Changing a nanobody against a Bifidobacterium RelE/ParE family toxin

The target is a type II toxin-antitoxin system RelE/ParE family toxin from an unclassified Bifidobacterium, possibly just one domain of it.

Target sequence: MKAKNRSGSYKVEILPSALRDVEQIVTYIAKSLENRSAALRYADNFYTTFEDLAQLPYSRPLYGAPGTLIHEYRRESVGNYEIFYWIEEAPRQVTVARVIYARRDISKQLK

Starting nanobody, numbered sequentially along the chain: QVQLQESGGGLVQAGGSLRLSCAASGNSADLFPMGWYRQAPGKEREFVAAILIFGFTNYADSVKGRFTISRDNAKNTVYLQMNSLKPEDTAVYYCASGLGKYWGQGTQVTVSS

The two are predicted to dock like this:
Amino acid sequence: MKAKNRSGSYKVEILPSALRDVEQIVTYIAKSLENRSAALRYADNFYTTFEDLAQLPYSRPLYGAPGTLIHEYRRESVGNYEIFYWIEEAPRQVTVARVIYARRDISKQLK
Amino acid sequence: QVQLQESGGGLVQAGGSLRLSCAASGNSADLFPMGWYRQAPGKEREFVAAILIFGFTNYADSVKGRFTISRDNAKNTVYLQMNSLKPEDTAVYYCASGLGKYWGQGTQVTVSS
Repeated sequence: MKAKNRSGSYKVEILPSALRDVEQIVTYIAKSLENRSAALRYADNFYTTFEDLAQLPYSRPLYGAPGTLIHEYRRESVGNYEIFYWIEEAPRQVTVARVIYARRDISKQLK
Repeated sequence: QVQLQESGGGLVQAGGSLRLSCAASGNSADLFPMGWYRQAPGKEREFVAAILIFGFTNYADSVKGRFTISRDNAKNTVYLQMNSLKPEDTAVYYCASGLGKYWGQGTQVTVSS
């Protein structure tokens, strides 16, 4: 059986948890690192990347986590942060779940 | 995919005020940063201000304290309140989404001495 076309036409859903992650990161960069222009660029890069996932969602590596995860996560980097998402092929949907600083214990941040 | 419509430009005396508006429509229009750039004759387009859906703002140094960006999330509309205007603020002001991924048509602001 031929592999299905895995590019283009996916819709992207961004969970409230991912939006809160972005807000916390932006606030951290702007206030704790005192760099509001970088905070704005990071926010734009995150949202641009979310939109880009609609085109080639399978092009990113799987995140191999212990068997405690309920979704098959993939990851995409933006600077020092990792975007975690999964794909549901039947509805052709990408769900963005979290945006996490790459050096955190990611297994404790995902379900 | 995002459409932007500016309004509110015009002629104003130095020291005066104007309020620009930008209505956005289209897919994911509310998620990208929205804001304003400006371009004076013979100069490159420059960043003025931007705002995120959760209220975070950033301003160019040249307008800090004089300009205020705000948004009405229900209307997906962004406003730029421009106070203490100077002749150096004269430019075409462009609404932008995604830090220049999408552009409006521009609205002229002219500040006379």

Every structure and outcome here reflects how a computational model sees the interface, and none comes from an experiment.

Trial 1 makes the change N58->D in CDR2, which is predicted to raise affinity over the starting design. The asparagine lies against the target's R36, and the aspartate keeps that contact while also reaching L40. Elsewhere, binder F47 comes off target L40 and binder F54 off target V26. A negative charge beside an arginine plausibly helps, although no salt bridge is modelled. This variant becomes the parent sequence, the best design so far and the basis for further changes.

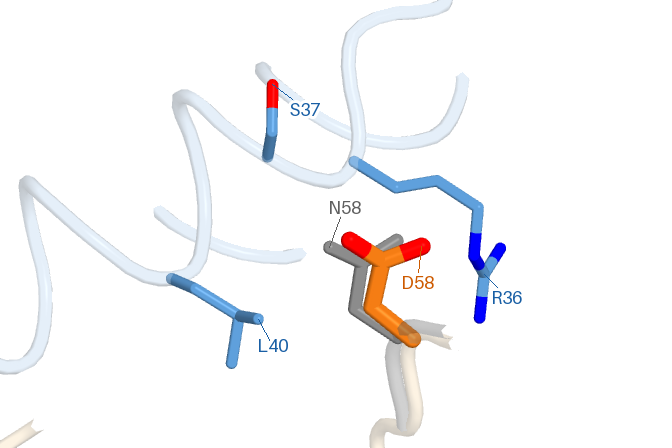
N58->D beside target R36, S37 and L40, with the old side chain in gray, the new one in orange and target residues in blue. Dashes in these pictures mark polar contacts in a single prediction; the text counts only contacts that most of the models share.

Trial 2 tries L99->Y in CDR3, and the predicted effect on binding is strongly unfavorable. The leucine rests on the target's L40, R41 and D44, whereas with tyrosine the model cannot place the binder reliably. A long, rigid ring may simply not fit where the leucine meets this helix, so L99 stays.

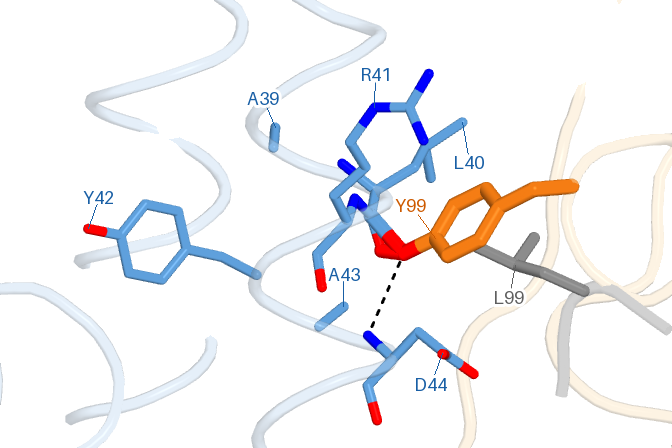
L99->Y with the target stretch from A39 to D44.

With L31->H/L52->G in trial 3, the binder's hold is expected to loosen sharply. In the parent sequence, L31 of CDR1 leans on target Y47, and L52 of CDR2 covers a hydrophobic patch made of target V26, L40 and A43. The variant has no dependable docking. Glycine would leave that patch bare and histidine is more polar than leucine, but the two effects cannot be separated. Neither change is kept.

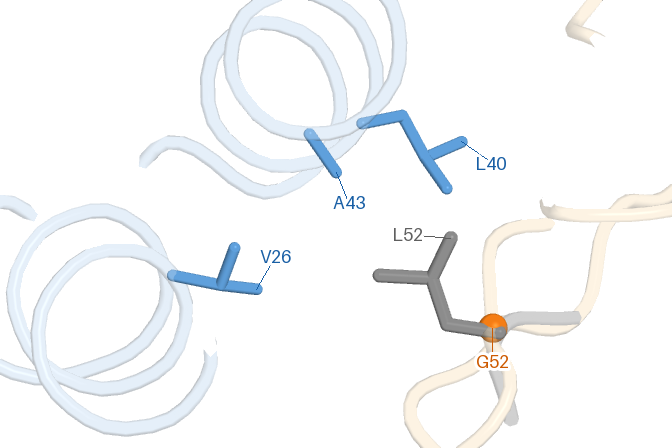
L52->G near target V26, L40 and A43, with the variant laid onto the earlier design's pose.

Trial 4 combines F56->I/Y102->N, and computed affinity rises above that of the parent sequence. In CDR2, F56 spreads across target V26, A30, R36, A39 and L40, while isoleucine settles on a tighter group, V26, T27 and A30. Its neighbor F54 regains target V26. In CDR3, Y102 only grazes target E51, and the asparagine has no lasting contact. The contacts point toward position 56, though this trial alone cannot divide the credit. Both changes enter the parent sequence.

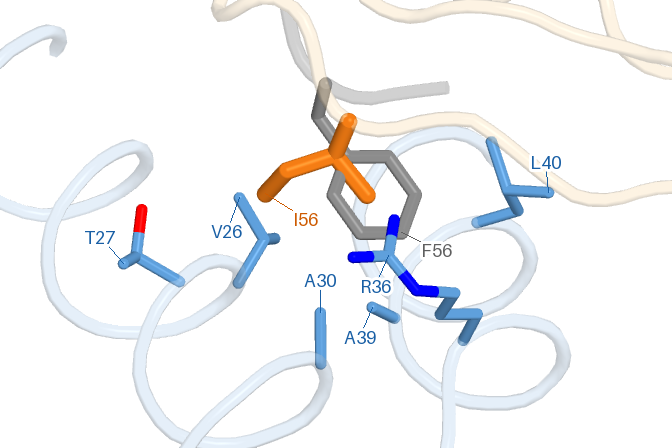
F56->I among target V26, T27, A30, R36, A39 and L40.

Trial 5 reverses one of those changes with I56->F, which the model finds highly unfavorable. The ring sits on target A30, R36 and L40, giving up V26 and T27, and binder F54 loses V26 again. Since N102 is still present, this isolates a benefit of isoleucine over phenylalanine. The compact, branched side chain probably fits the small residues here and lets F54 seat beside it. I56 is retained.

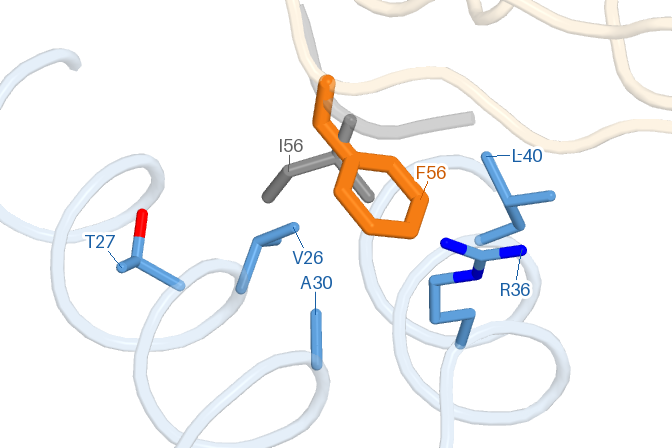
I56->F with target V26, T27, A30, R36 and L40.

Once L52->F/G98->K is introduced in trial 6, the predicted grip becomes much weaker. L52 normally fills the space over target V26, L40 and A43, and G98 in CDR3 just brushes target D44. Lysine might seem a natural partner for that acid, but no convincing complex emerges. Both changes add bulk close to the target, and either could be responsible. The parent sequence stands.

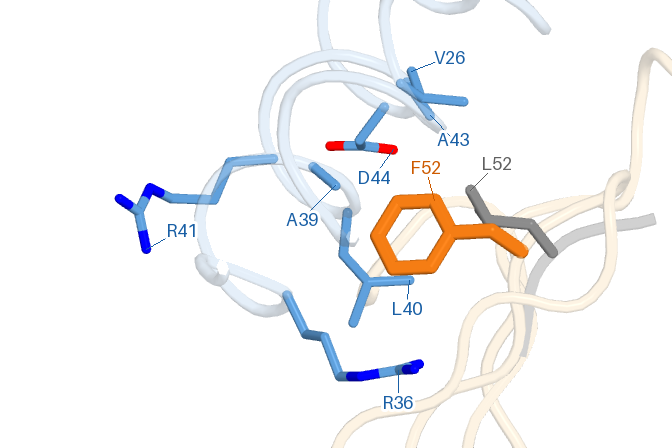
L52->F near target V26, L40, A43 and D44, with the variant laid onto the earlier design's pose.

Trial 7 makes D58->V, lowering predicted affinity relative to the parent sequence. The aspartate by now touches target R36, S37 and L40, and valine keeps only R36 and L40. New contacts from binder P33 to target A43 and from binder F54 to target L19 do not make up the difference. The arginine and serine probably prefer a polar neighbor, and D58 remains.

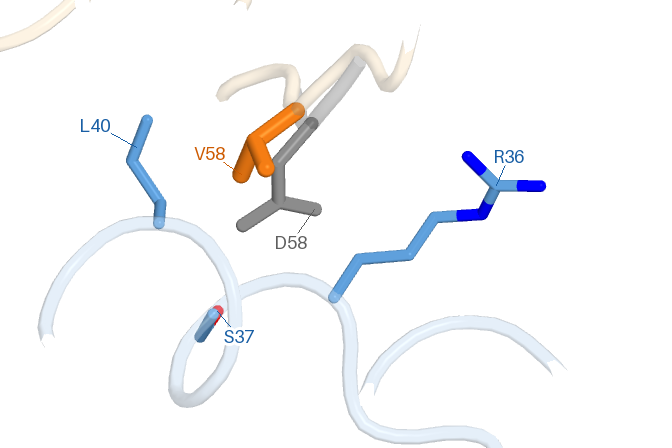
D58->V beside target R36, S37 and L40.

Trial 8 pairs P33->R/I56->L, and the computed result is unfavorable. In CDR1, the proline's contact with target D44 becomes a salt bridge from arginine, while L56 trades target V26, T27 and A30 for R36 and L40. The whole binder shifts. Its A29 reaches target V12, and its D30 hydrogen-bonds to Y47 but comes close to the like charge of E51. Binder L31, F32 and A50 lose target Y47, E51 and L40, respectively. Either change could drive the rearrangement, and both are dropped.

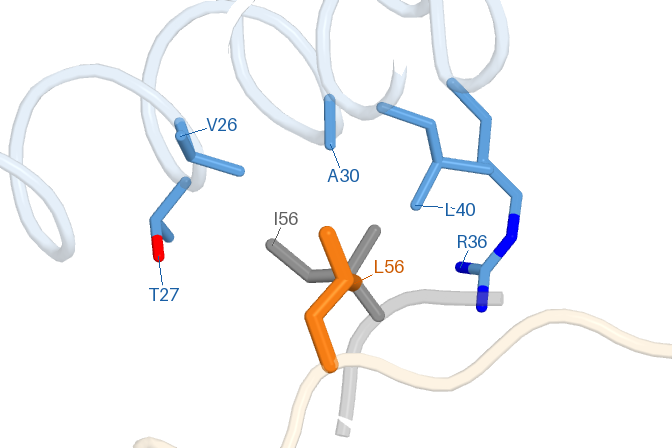
I56->L with target V26, T27, A30, R36 and L40.

With P33->I in trial 9, the modelled hold stays about the same. Isoleucine keeps target D44 and adds A43. Around it, binder D30 again bonds to target Y47 near E51, L31 leaves Y47, and F32 loses E51 while gaining V22. Gains and losses seem to cancel, suggesting that this position accepts another modest nonpolar residue. The parent sequence keeps its proline.

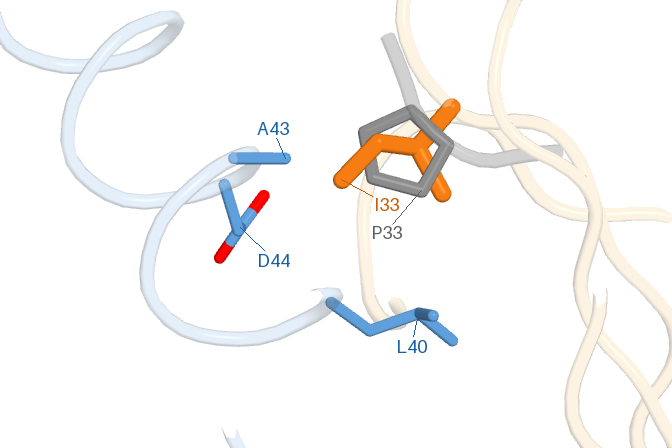
P33->I near target L40, A43 and D44.

Trial 10 introduces L31->N/F54->L, and predicted affinity falls far below that of the parent sequence. There, L31 contacts target L19 and Y47, and the F54 ring lies along target V22, E23 and V26. The variant finds no trustworthy binding position. Losing hydrophobic surface at two sites is a reasonable explanation, but the share of each is unknown. Both are discarded.

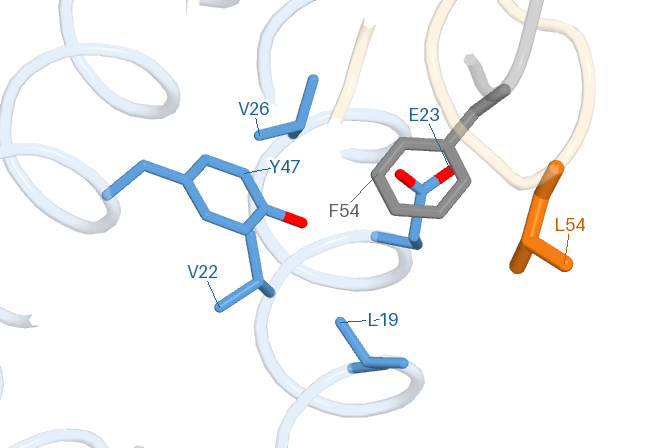
F54->L with target L19, V22, E23, V26 and Y47.

Trial 11 tests L52->R, which is computed to be very unfavorable. The leucine's contacts with target V26, L40 and A43 give way to a complex that the model cannot settle. This time position 52 changes alone, so the loss belongs to it. Arginine presumably forces a long, charged side chain onto a patch with nothing to offset the charge. L52 stays.

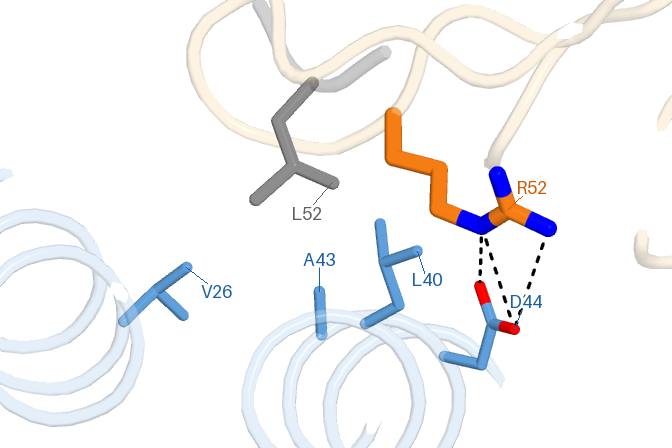
L52->R near target V26, L40, A43 and D44.

When trial 12 brings in G98->Y, the binder is expected to hold far more loosely. Glycine scarcely meets target D44, whereas tyrosine lies against L40 and R41. Those are the very residues that binder L99 now loses, and binder A50 also comes off L40. The ring appears to displace a useful neighbor, so the glycine, which is kept, may be valuable for the room it leaves.

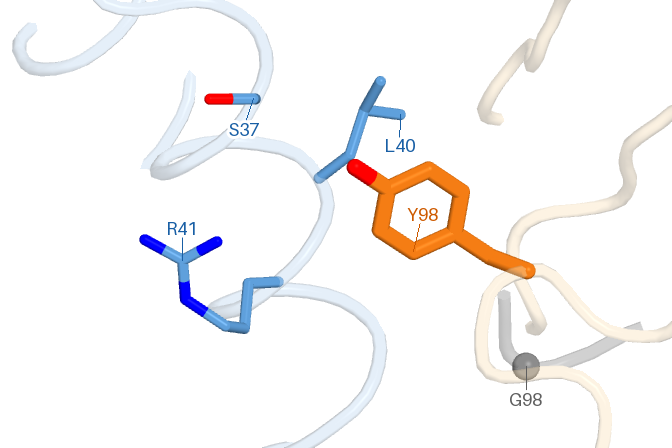
G98->Y near target S37, L40 and R41, with the old binder laid onto the new pose.

Trial 13 makes P33->R by itself, and predicted affinity drops steeply from the parent sequence. The salt bridge to target D44 forms again, and again the binder shifts. L31, F32 and A50 lose the same contacts as in trial 8, D30 bonds to target Y47 near E51, and F32 picks up L19. Isoleucine caused similar local changes at no clear cost, so the likelier problem is the overall displacement needed to fit arginine. The result is poorer than in trial 8, so I56->L cannot be assumed to have done the harm there. P33 remains.

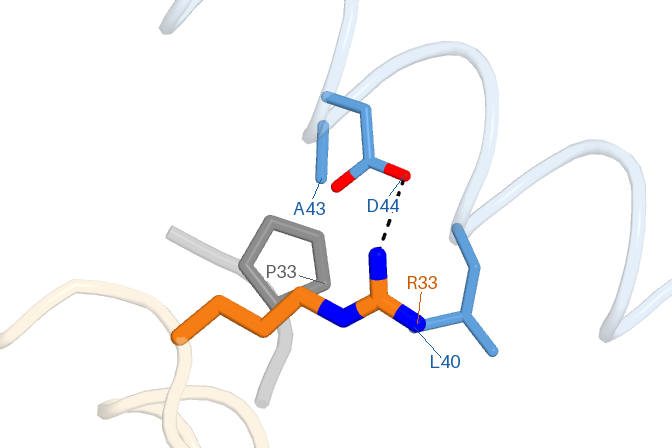
P33->R near target L40, A43 and D44.

Trial 14 combines L31->H/L52->Y, another pairing with a strongly unfavorable prediction. The parent sequence has L31 on target L19 and Y47, and L52 on V26, L40 and A43, but the variant cannot be docked with confidence. Every replacement tried at position 52 has ended this way, consistent with a site suited to leucine's size and nonpolar character. Position 31 has only changed alongside another, so its role is less certain. Both leucines stay.

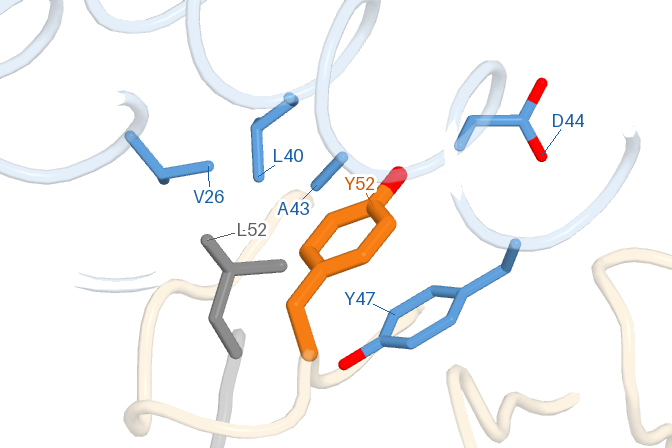
L52->Y with target V26, L40, A43, D44 and Y47.

With D58->E in trial 15, the computed hold loosens. Glutamate keeps the negative charge and the contacts with target R36 and L40 but, like valine, misses S37. Charge alone is therefore not enough. Taken with the asparagine and valine results, this suggests that the site favors an acid with a short reach, and D58 is retained.

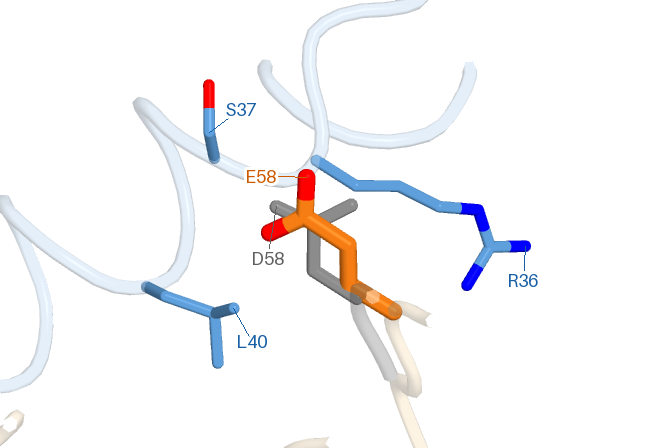
D58->E beside target R36, S37 and L40.

Trial 16 makes F32->Q in CDR1, which raises predicted affinity over the parent sequence. The phenylalanine touches target Y47 and E51, glutamine keeps only Y47, and binder L99 loses target D44. These losses do not explain the gain, although a polar amide may be more comfortable than a ring near acidic residues. The change is carried forward.

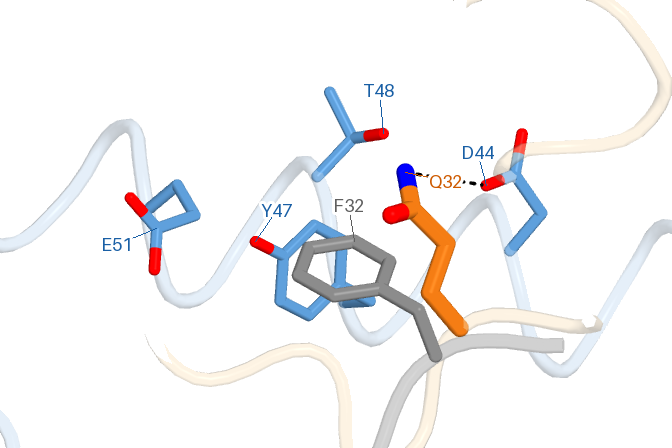
F32->Q near target D44, Y47, T48 and E51.

The best design overall carries F32->Q/F56->I/N58->D/Y102->N. It is predicted to bind far better than the starting nanobody, with moderate confidence in the modelled interface.

Final sequence: QVQLQESGGGLVQAGGSLRLSCAASGNSADLQPMGWYRQAPGKEREFVAAILIFGITDYADSVKGRFTISRDNAKNTVYLQMNSLKPEDTAVYYCASGLGKNWGQGTQVTVSS

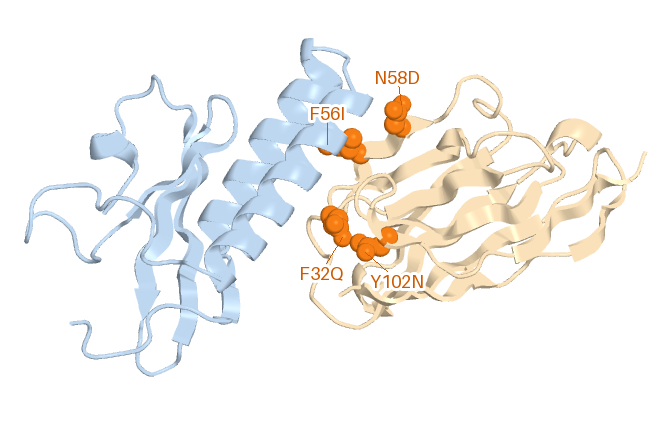
The whole final complex, with the target in pale blue, the binder in pale orange and the side chains that differ from the start as orange spheres.

The predictions favor a binder that covers the target's helical face with closely fitted nonpolar side chains. L52 sits centrally on target V26, L40 and A43, with branched I56 on V26, T27 and A30, and L99 on L40 and R41 beside a small G98. Binder F54 covers target L19, V22, E23 and V26, and L31 covers L19, Y47 and F50, though neither was changed alone. Position 33 takes proline or isoleucine near target D44.

Around this core, the predictions favor polar groups: a short acid at binder position 58 by target R36 and S37, and glutamine at 32 against Y47. The final model also has a backbone hydrogen bond from binder T57 to target R36, and a salt bridge from binder K101 to target D44 in place of its original one to E51. The changes to avoid are aromatic rings at 56, 98 and 99, arginine at 33 or 52, and valine or glutamate at 58. On this surface, a new contact or salt bridge is not expected to pay if it unseats the packing around it.